# A nanobody against a Campylobacter winged helix-turn-helix regulator

The site on this winged helix-turn-helix transcriptional regulator, from an unclassified Campylobacter, is a mostly helical surface where hydrophobic side chains lie among lysines, acids and amides. A binder has to cover the greasy parts without stranding the polar groups beside them. All structures and outcomes here are computed predictions, not measurements.

Target: MQINMNNVTCPLQIAANMINGKWKSIIIFQLSLGNSSLSKLQKDIIGISQKMLLEHLNQLRENGLVDKITYDGYPLKVEYFLTNRGKQMLKAIIIFQEIGIEVLKEKKLFNALNEKSLSYIRKSK

Starting nanobody: QVQLVESGGALVQPGGSLRLSCAASGFTIRSAVLRWYRQAPGKEREWVAGMQAPVGYTSYEDSVKGRFTISRDDARNTVYLQMNSLKPEDTAVYYCNVFEPDDYWGQGTQVTVSS

Backbone model:
């Protein structure tokens, strides 16, 4: 029997869509390490263009996972940060990361996970 | 129950070094995201550094990058902030934080950099 259901109200699909694609989970993970300007995020996330980063940040804000704060003064300073919903989503993303690490170990690729081809976030030096 | 206790704050001359400690209980730091913050008198609390296990990803605020190093000792369940080349603008109360929706904080430790 095939279930013919519109997924508009599926809680799993709603949450999965909030972090779909290549970059959203990586952005959330990077913001978990600390609040960040747009330029710092782009520098710290290997391979993302500024346009793509801004588009994804806006989508994450629309979904209530990320917000920004503007500091008075000159020059204007803007920082992005995780909301409480973003922190809850981070817990799921950390589980995804743990599963991914185990798969990489099974494929004997874990020791290569420290270069730009396998990691989008710089490791501790 | 999560508890964070900072220590190691002191008065130090410019150019000096200091290591702060944050002893954690009620959870294992090996699987947590930990942050250091600081708050100077009359200013808002600002982020300094963050660390996530198990891979050991870290990030630093630009003004401390290259001078400060976050690290951990899993056996002691303790996070450290090594602060080198200290400047008067580093004067603040330093706080350890577990990055969770509930925002667990320590009581802070005073660092004063004065000539």
């Amino acid at each position: 029997m095939q279930i013919n259901m519109n997924n508009v109200t599926c809680p799993l699909q709603i949450a999965a869509n909030m972090i779909n694609g290549k970059w959203k989970s990586i952005i959330i993970f990077q913001l978990s390490l600390g609040n960040s300007s747009l330029s710092k995020l782009q520098k710290d996330i290997i391979g993302i263009s500024q346009k793509m980063l801004l588009e994804h940040l806006n989508q994450l804000r629309e979904n209530g996972l990320v917000d920004k704060i503007t500091y008075d003064g000159y020059p204007l300073k803007v920082e992005y940060f995780l909301t409480n919903r973003g922190k809850q989503m981070l817990k799921a993303i950390i589980i995804f990361q743990e599963i991914g690490i185990e798969v990489l170990k099974e494929k004997k690729l874990f020791n290569a996970l420290n270069e730009k081809s396998l990691s989008y976030i710089r490791k501790s030096k | 129950q999560v508890q964070l206790v900072e220590s190691g704050g002191a008065l130090v001359q410019p150019g000096g070094s200091l290591r702060l400690s944050c002893a954690a209980s009620g959870f294992t730091i090996r699987s947590a995201v930990l942050r250091w913050y600081r708050q100077a008198p009359g200013k808002e609390r600002e982020w300094v550094a963050g660390m996530q296990a198990p891979v050991g990803y870290t990030s630093y605020e630009d003004s401390v990058k290259g001078r400060f190093t976050i690290s951990r000792d899993d056996a002691r369940n303790t996070v450290y902030l090594q602060m080198n080349s200290l400047k008067p603008e580093d004067t603040a109360v330093y706080y350890c934080n577990v990055f969770e929706p509930d925002d667990y904080w320590g009581q802070g430790t005073q660092v004063t950099v004065s000539s």

Numbering runs sequentially along each chain, without an antibody scheme. Every mutation is in the nanobody, and each variant is compared with the parent sequence, the best design up to that point.

At the outset, the nanobody's V33, R35 and W47 meet the target from L31 to N35. CDR2 lies across the target's F29, L33 and I101, while CDR3 reaches its K87, L90 and K91.

## CDR2 and the surface around target L33

The first variant combines Y to K at position 57 with S to T at position 59, and it ranks far worse. In the parent, Y57 lies against the target's F29, L33, I121 and K123, and S59 touches L33. The variant has no reliably predicted complex, so losing the aromatic cover is only a possible cause.

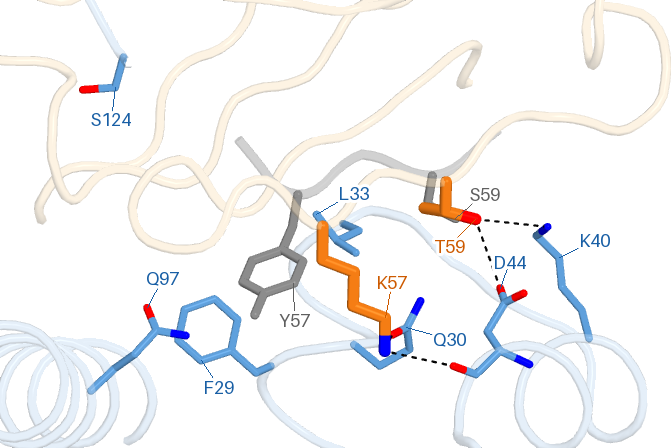
Y to K at 57 and S to T at 59 near target F29, L33, K40 and D44, with old side chains gray, new ones orange and target residues blue. Each close-up shows one of several predicted models, with close polar atoms joined by dashes; the text counts only contacts that most of the models share.

Y to D at position 57, alone, also ranks far worse. No dependable binding geometry emerges. A short carboxylate is presumably a poor substitute for a ring among these largely nonpolar neighbors.

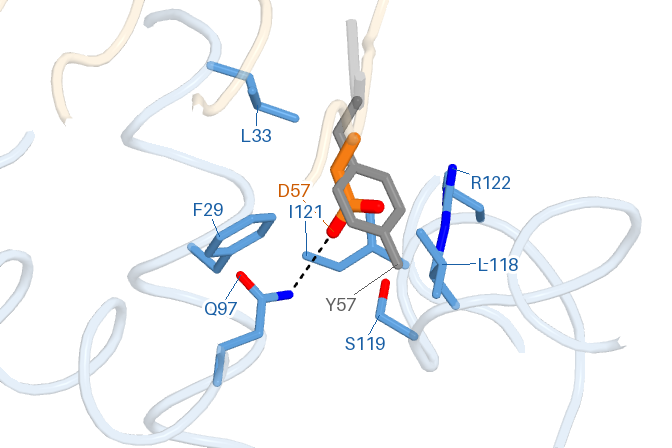
Y to D at 57, with target F29, L33 and I121.

With S to N at position 59 and E to D at position 100, the design ranks worse. N59 stays on the target's L33 and adds a hydrogen bond to D44. In CDR3, however, the shorter D100 gives up both the backbone hydrogen bond to target K87 and the salt bridge to K91. The nanobody's R35 also loses its contacts with L31 and G34, and these losses may outweigh the new bond.

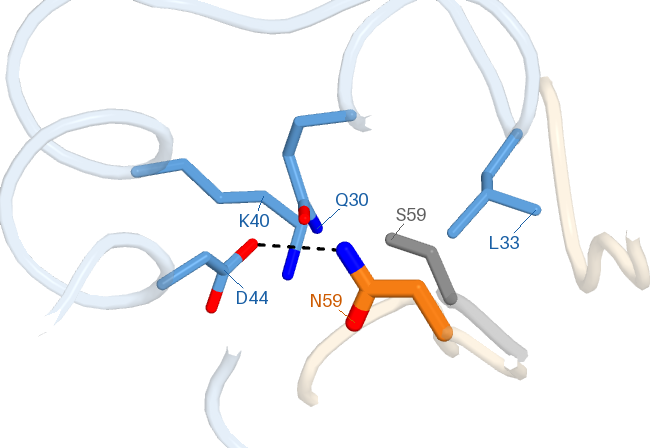
S to N at 59, with target L33, K40 and D44.

Y to K at position 57, now by itself, ranks worse. The lysine trades the tyrosine's broad packing for a hydrogen bond to the backbone of target D44. The nanobody settles differently, with Q52 releasing target Q97 and R35 leaving L31 and G34. In this parent, the polar contact apparently does not repay the lost ring.

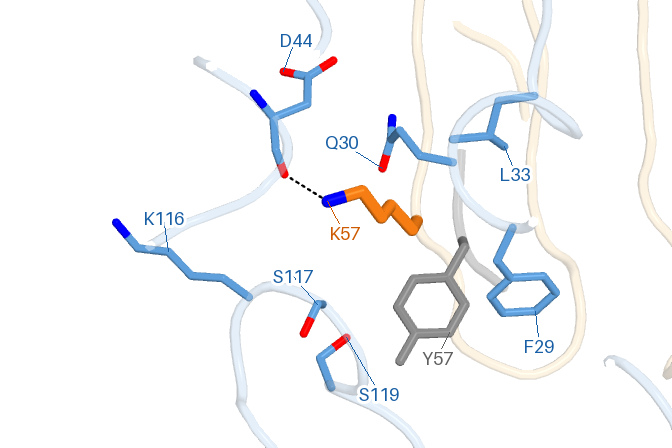
Y to K at 57, with target F29, L33 and D44.

G to S at position 50 ranks far worse. The glycine only grazes the target's L33, yet with serine the complex cannot be placed with confidence. There may be no room for a side chain, or the nanobody may need glycine's backbone freedom here.

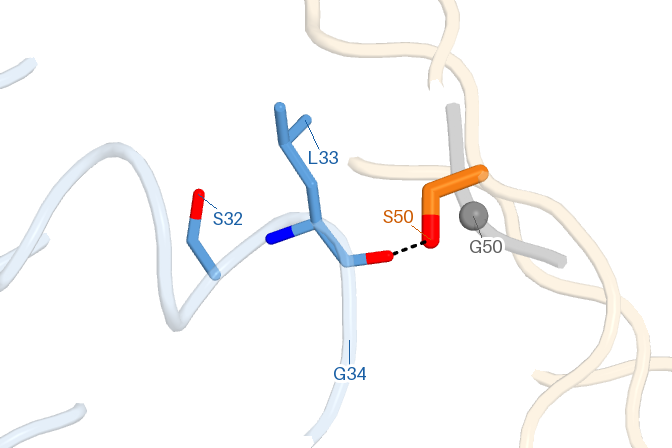
G to S at 50, with target S32, L33 and G34.

Pairing V to A at position 33 with Y to Q at position 57 gives a variant that ranks far worse. CDR1's V33 had rested on the target's S32, and Y57 on the patch around F29. Both mutations remove hydrophobic surface, but the predicted arrangement is too uncertain to blame either.

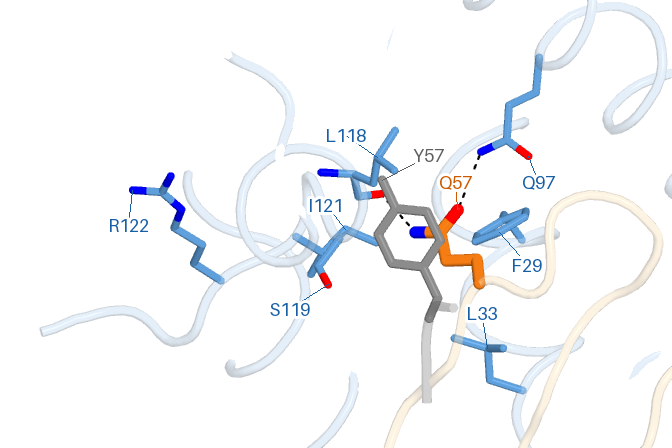
Y to Q at 57, with target F29, L33 and I121.

## The charged helices and the CDR1 contact

The combination of P to E at position 54 and G to N at position 56 ranks worse. P54 had brushed the target's I101, whereas E54 puts a negative charge beside its E98, a likely source of repulsion. N56 finds no lasting partner, though the glycine had only skimmed S124. The bond from nanobody Q52 to target Q97 goes too.

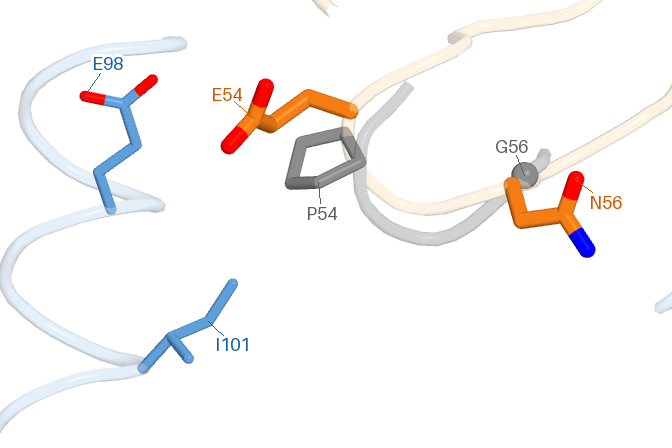
P to E at 54 and G to N at 56, with target E98 and I101.

Q to A at position 52 with P to E at position 101 ranks about the same, and neither is kept. A52 still touches the target's F29 but cannot bond to Q97. E101 exchanges proline's contact with K87 for a hydrogen bond to Q88 and a salt bridge to K91, while the neighboring E100 loses its own bridge to that lysine. Gains and losses may simply cancel.

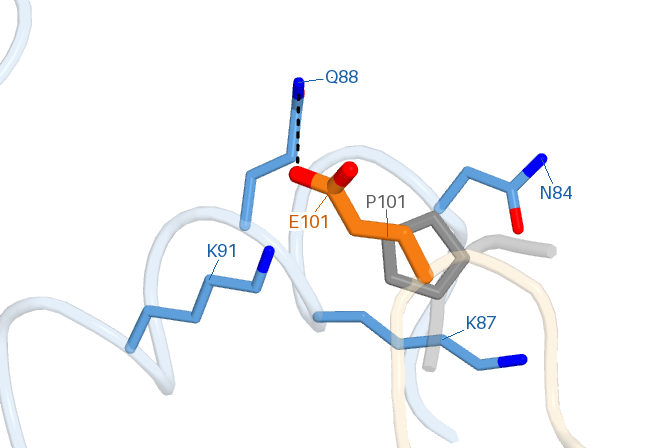
P to E at 101, with target K87, Q88 and K91.

A variant carrying R to Y at position 35 and P to V at position 101 ranks far worse. R35 had hydrogen-bonded to the target's N35 and the backbone of L31 and S32, while P101 leaned on K87. No trustworthy complex is predicted. Tyrosine probably cannot reproduce arginine's spread of donors, although the valine may contribute.

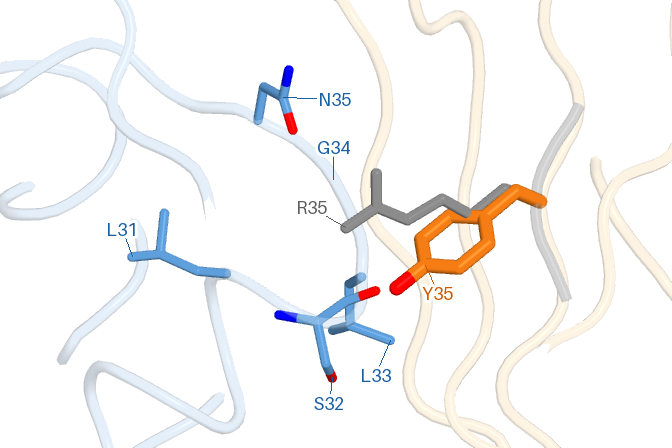
R to Y at 35, overlaid on the parent's pose, with target L31, S32, G34 and N35.

## CDR2 from target E98 across to D44

P to R at position 54 together with S to T at position 59 ranks better. R54 lies along the target's E98 and I101 and forms a salt bridge with E98, despite the nearby positive K105. T59 keeps the L33 contact and hydrogen-bonds to K40 and D44. Both look favorable, but their shares cannot be separated. The nanobody also moves: its V33 and R35 gain contact with target L33, its Y57 leaves F29, and its E100 is left without a regular partner. Both mutations enter the parent sequence.

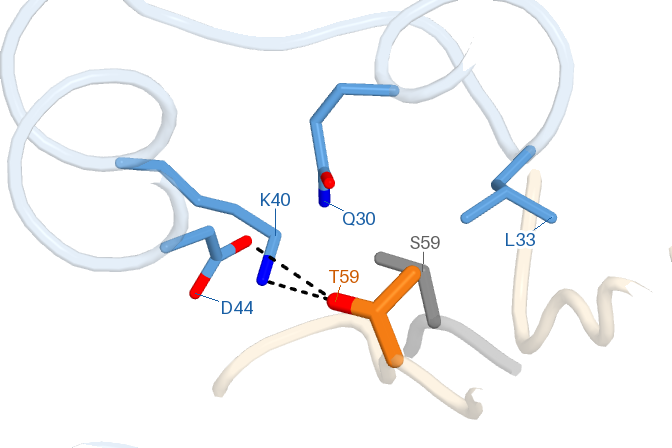
S to T at 59, with target L33, K40 and D44.

G to V at position 56 plus T to V at position 59 ranks far worse. V59 has threonine's shape and still meets the target's L33, but without a hydroxyl it cannot bond to K40 or D44. V56 makes only glancing contact with N114 and L118, where glycine had none. Either the missing hydroxyl or a strained CDR2 loop could be responsible.

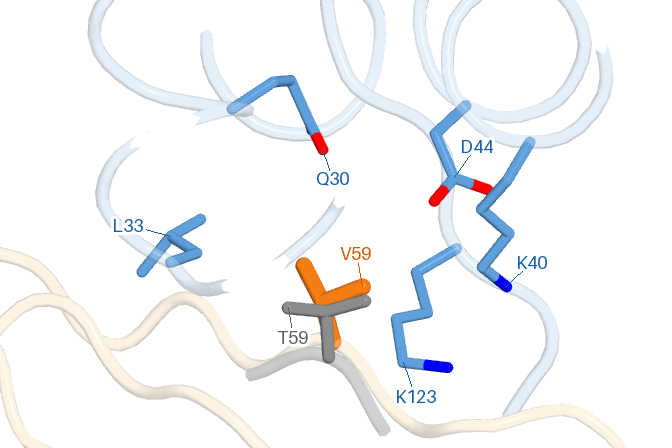
T to V at 59, with target L33, K40 and D44.

Y to K at position 57 returns, this time with E to P at position 100, and the variant ranks better. K57 keeps the tyrosine's hydrogen bond to target Q30 and adds one to the D44 backbone, giving up packing against Q30, L33 and I121. P100 replaces an idle glutamate with a nonpolar ring against target I94, although neighboring CDR3 residues lose contacts with K91. Since Y57 had already left F29, it may have been cheaper to replace than before. Both mutations are carried forward.

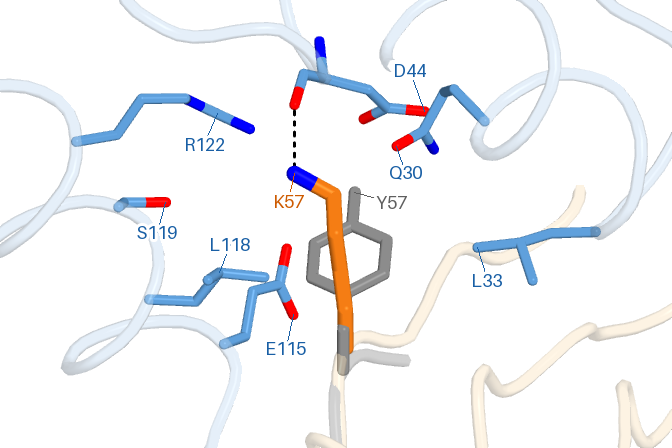
Y to K at 57, with target Q30, L33 and D44.

Changing G to E at position 50 and G to L at position 56 yields a design that ranks far worse. The glycines offered little beyond G50's light touch on target L33, yet the docking becomes unreliable. As with serine at 50, crowding or backbone strain is a plausible reason.

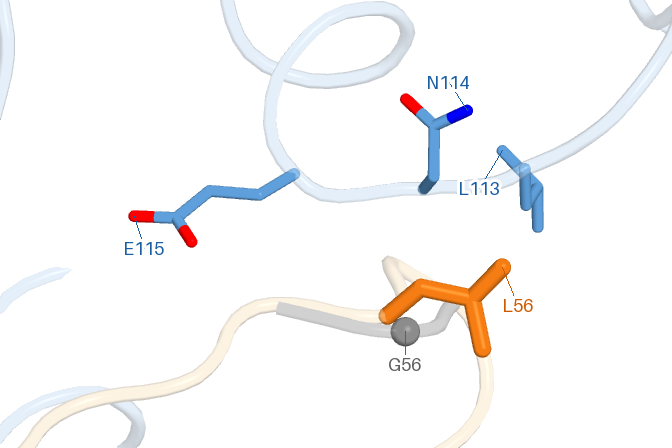
G to L at 56, overlaid on the parent's pose, with target L113, N114 and E115.

## CDR1 and CDR2 around target F29 and S32

On its own, R to Y at position 35 ranks far worse. Tyrosine keeps a hydrogen bond to the target's S32 backbone but rests on S32 instead of L33. Farther away, nanobody W47 loses target K40, T59 loses D44 and P100 loses I94. This suggests that the arginine helps seat the whole nanobody.

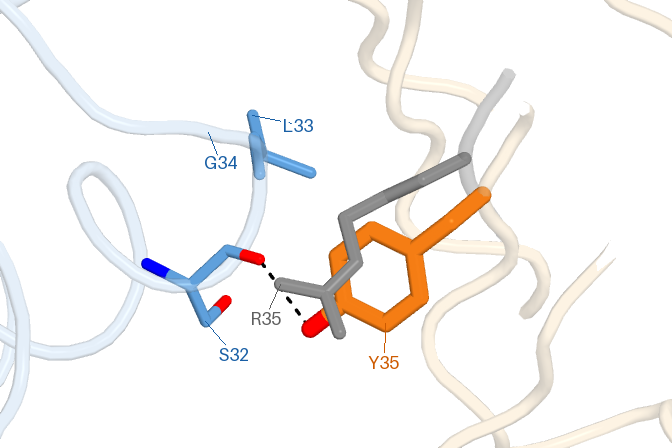
R to Y at 35, with target S32, L33 and G34.

K to G at position 57 leaves the ranking about the same, and the lysine stays. Its hydrogen bonds to target Q30 and D44 give way to faint contacts with L33 and I121 to K123, while nanobody D62 gains a salt bridge to K40. The lysine's bonds seem either modest in value or easily compensated.

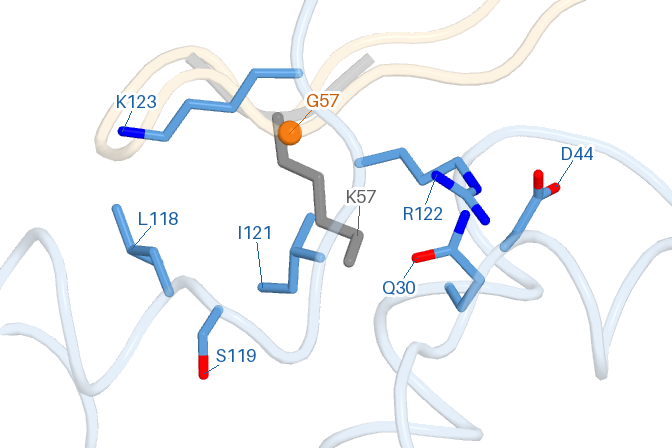
K to G at 57, with target Q30, D44 and I121 to K123.

The variant with G to L at position 56 and T to V at position 58 ranks far worse. Neither original residue consistently touches the target. L56 now meets its N114, V58 remains unengaged, and nanobody V55 gains F29. These contacts do not explain the drop, which may arise within CDR2 itself.

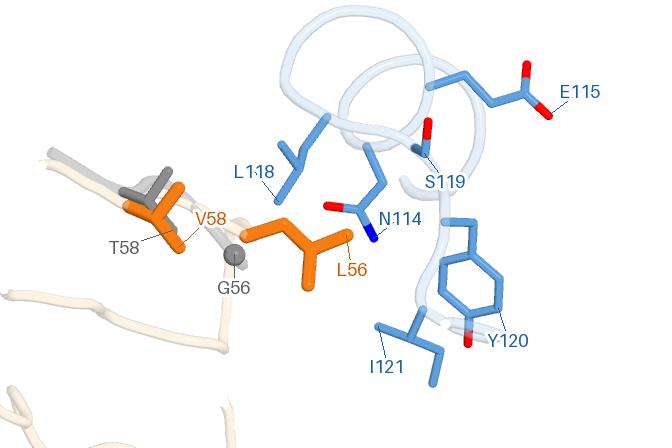
G to L at 56 and T to V at 58, with target N114, L118 and I121.

Q to H at position 52, made with F to I at position 99, ranks far worse. H52 keeps the contact with target F29, reaches L33, and hydrogen-bonds to S32 and the F29 backbone. I99 meets K87 and L90 as phenylalanine did, but nanobody T59 loses its bond to D44. Extra contacts are evidently no guarantee, and the cost could lie in either the histidine's fit or the loss of the phenyl ring.

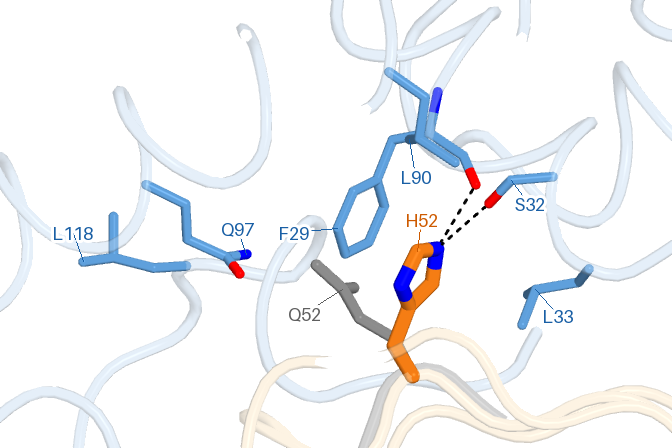
Q to H at 52, with target F29, S32 and L33.

Q to N at position 52 ranks better and is kept. The parent's glutamine touches target F29 but no longer bonds to Q97. Asparagine preserves the packing and restores that hydrogen bond, probably because the shorter amide suits the shifted position of the nanobody.

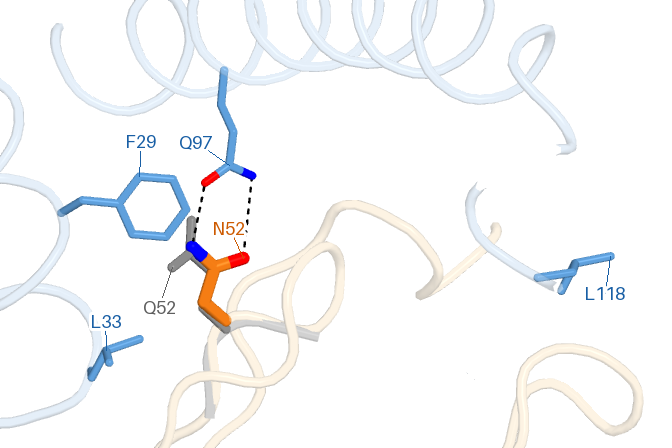
Q to N at 52, with target F29, L33 and Q97.

## What this target wants

That variant is the best overall. It carries N52, R54, K57, T59 and P100, ranks far better than the start, and has a confidently predicted interface.

Final nanobody: QVQLVESGGALVQPGGSLRLSCAASGFTIRSAVLRWYRQAPGKEREWVAGMNARVGKTTYEDSVKGRFTISRDDARNTVYLQMNSLKPEDTAVYYCNVFPPDDYWGQGTQVTVSS

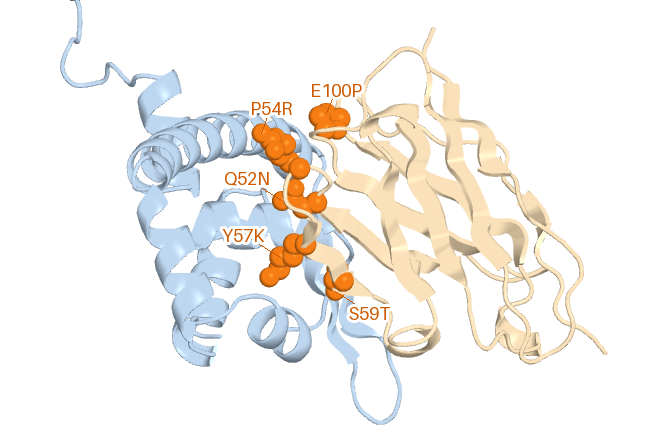
The final complex, with the target pale blue, the nanobody pale orange and side chains that differ from the start as orange spheres.

The predictions favor a binder that surrounds the target's F29 and L33, with V33 and W47 supplying nonpolar surface and R35 bonding to the S32 backbone. Around that center, they favor a short amide at 52 for target Q97, a positive side chain at 54 for E98, and a small hydroxyl-bearing residue at 59 for K40 and D44. In CDR3, F99 and P100 cover the target's L90 and I94, while D102 and D103 pair with K91 and K87. Support for R35 and N52 comes from single mutations, whereas R54, T59 and P100 arrived in pairs.

Position 57 depends on context, preferring tyrosine in the starting arrangement but accepting lysine or glycine later. The predictions argue against tyrosine at 35, an acid facing target E98, and losing the hydroxyl at 59. They also favor leaving glycine at 50 and 56, although 56 was only ever changed alongside another position.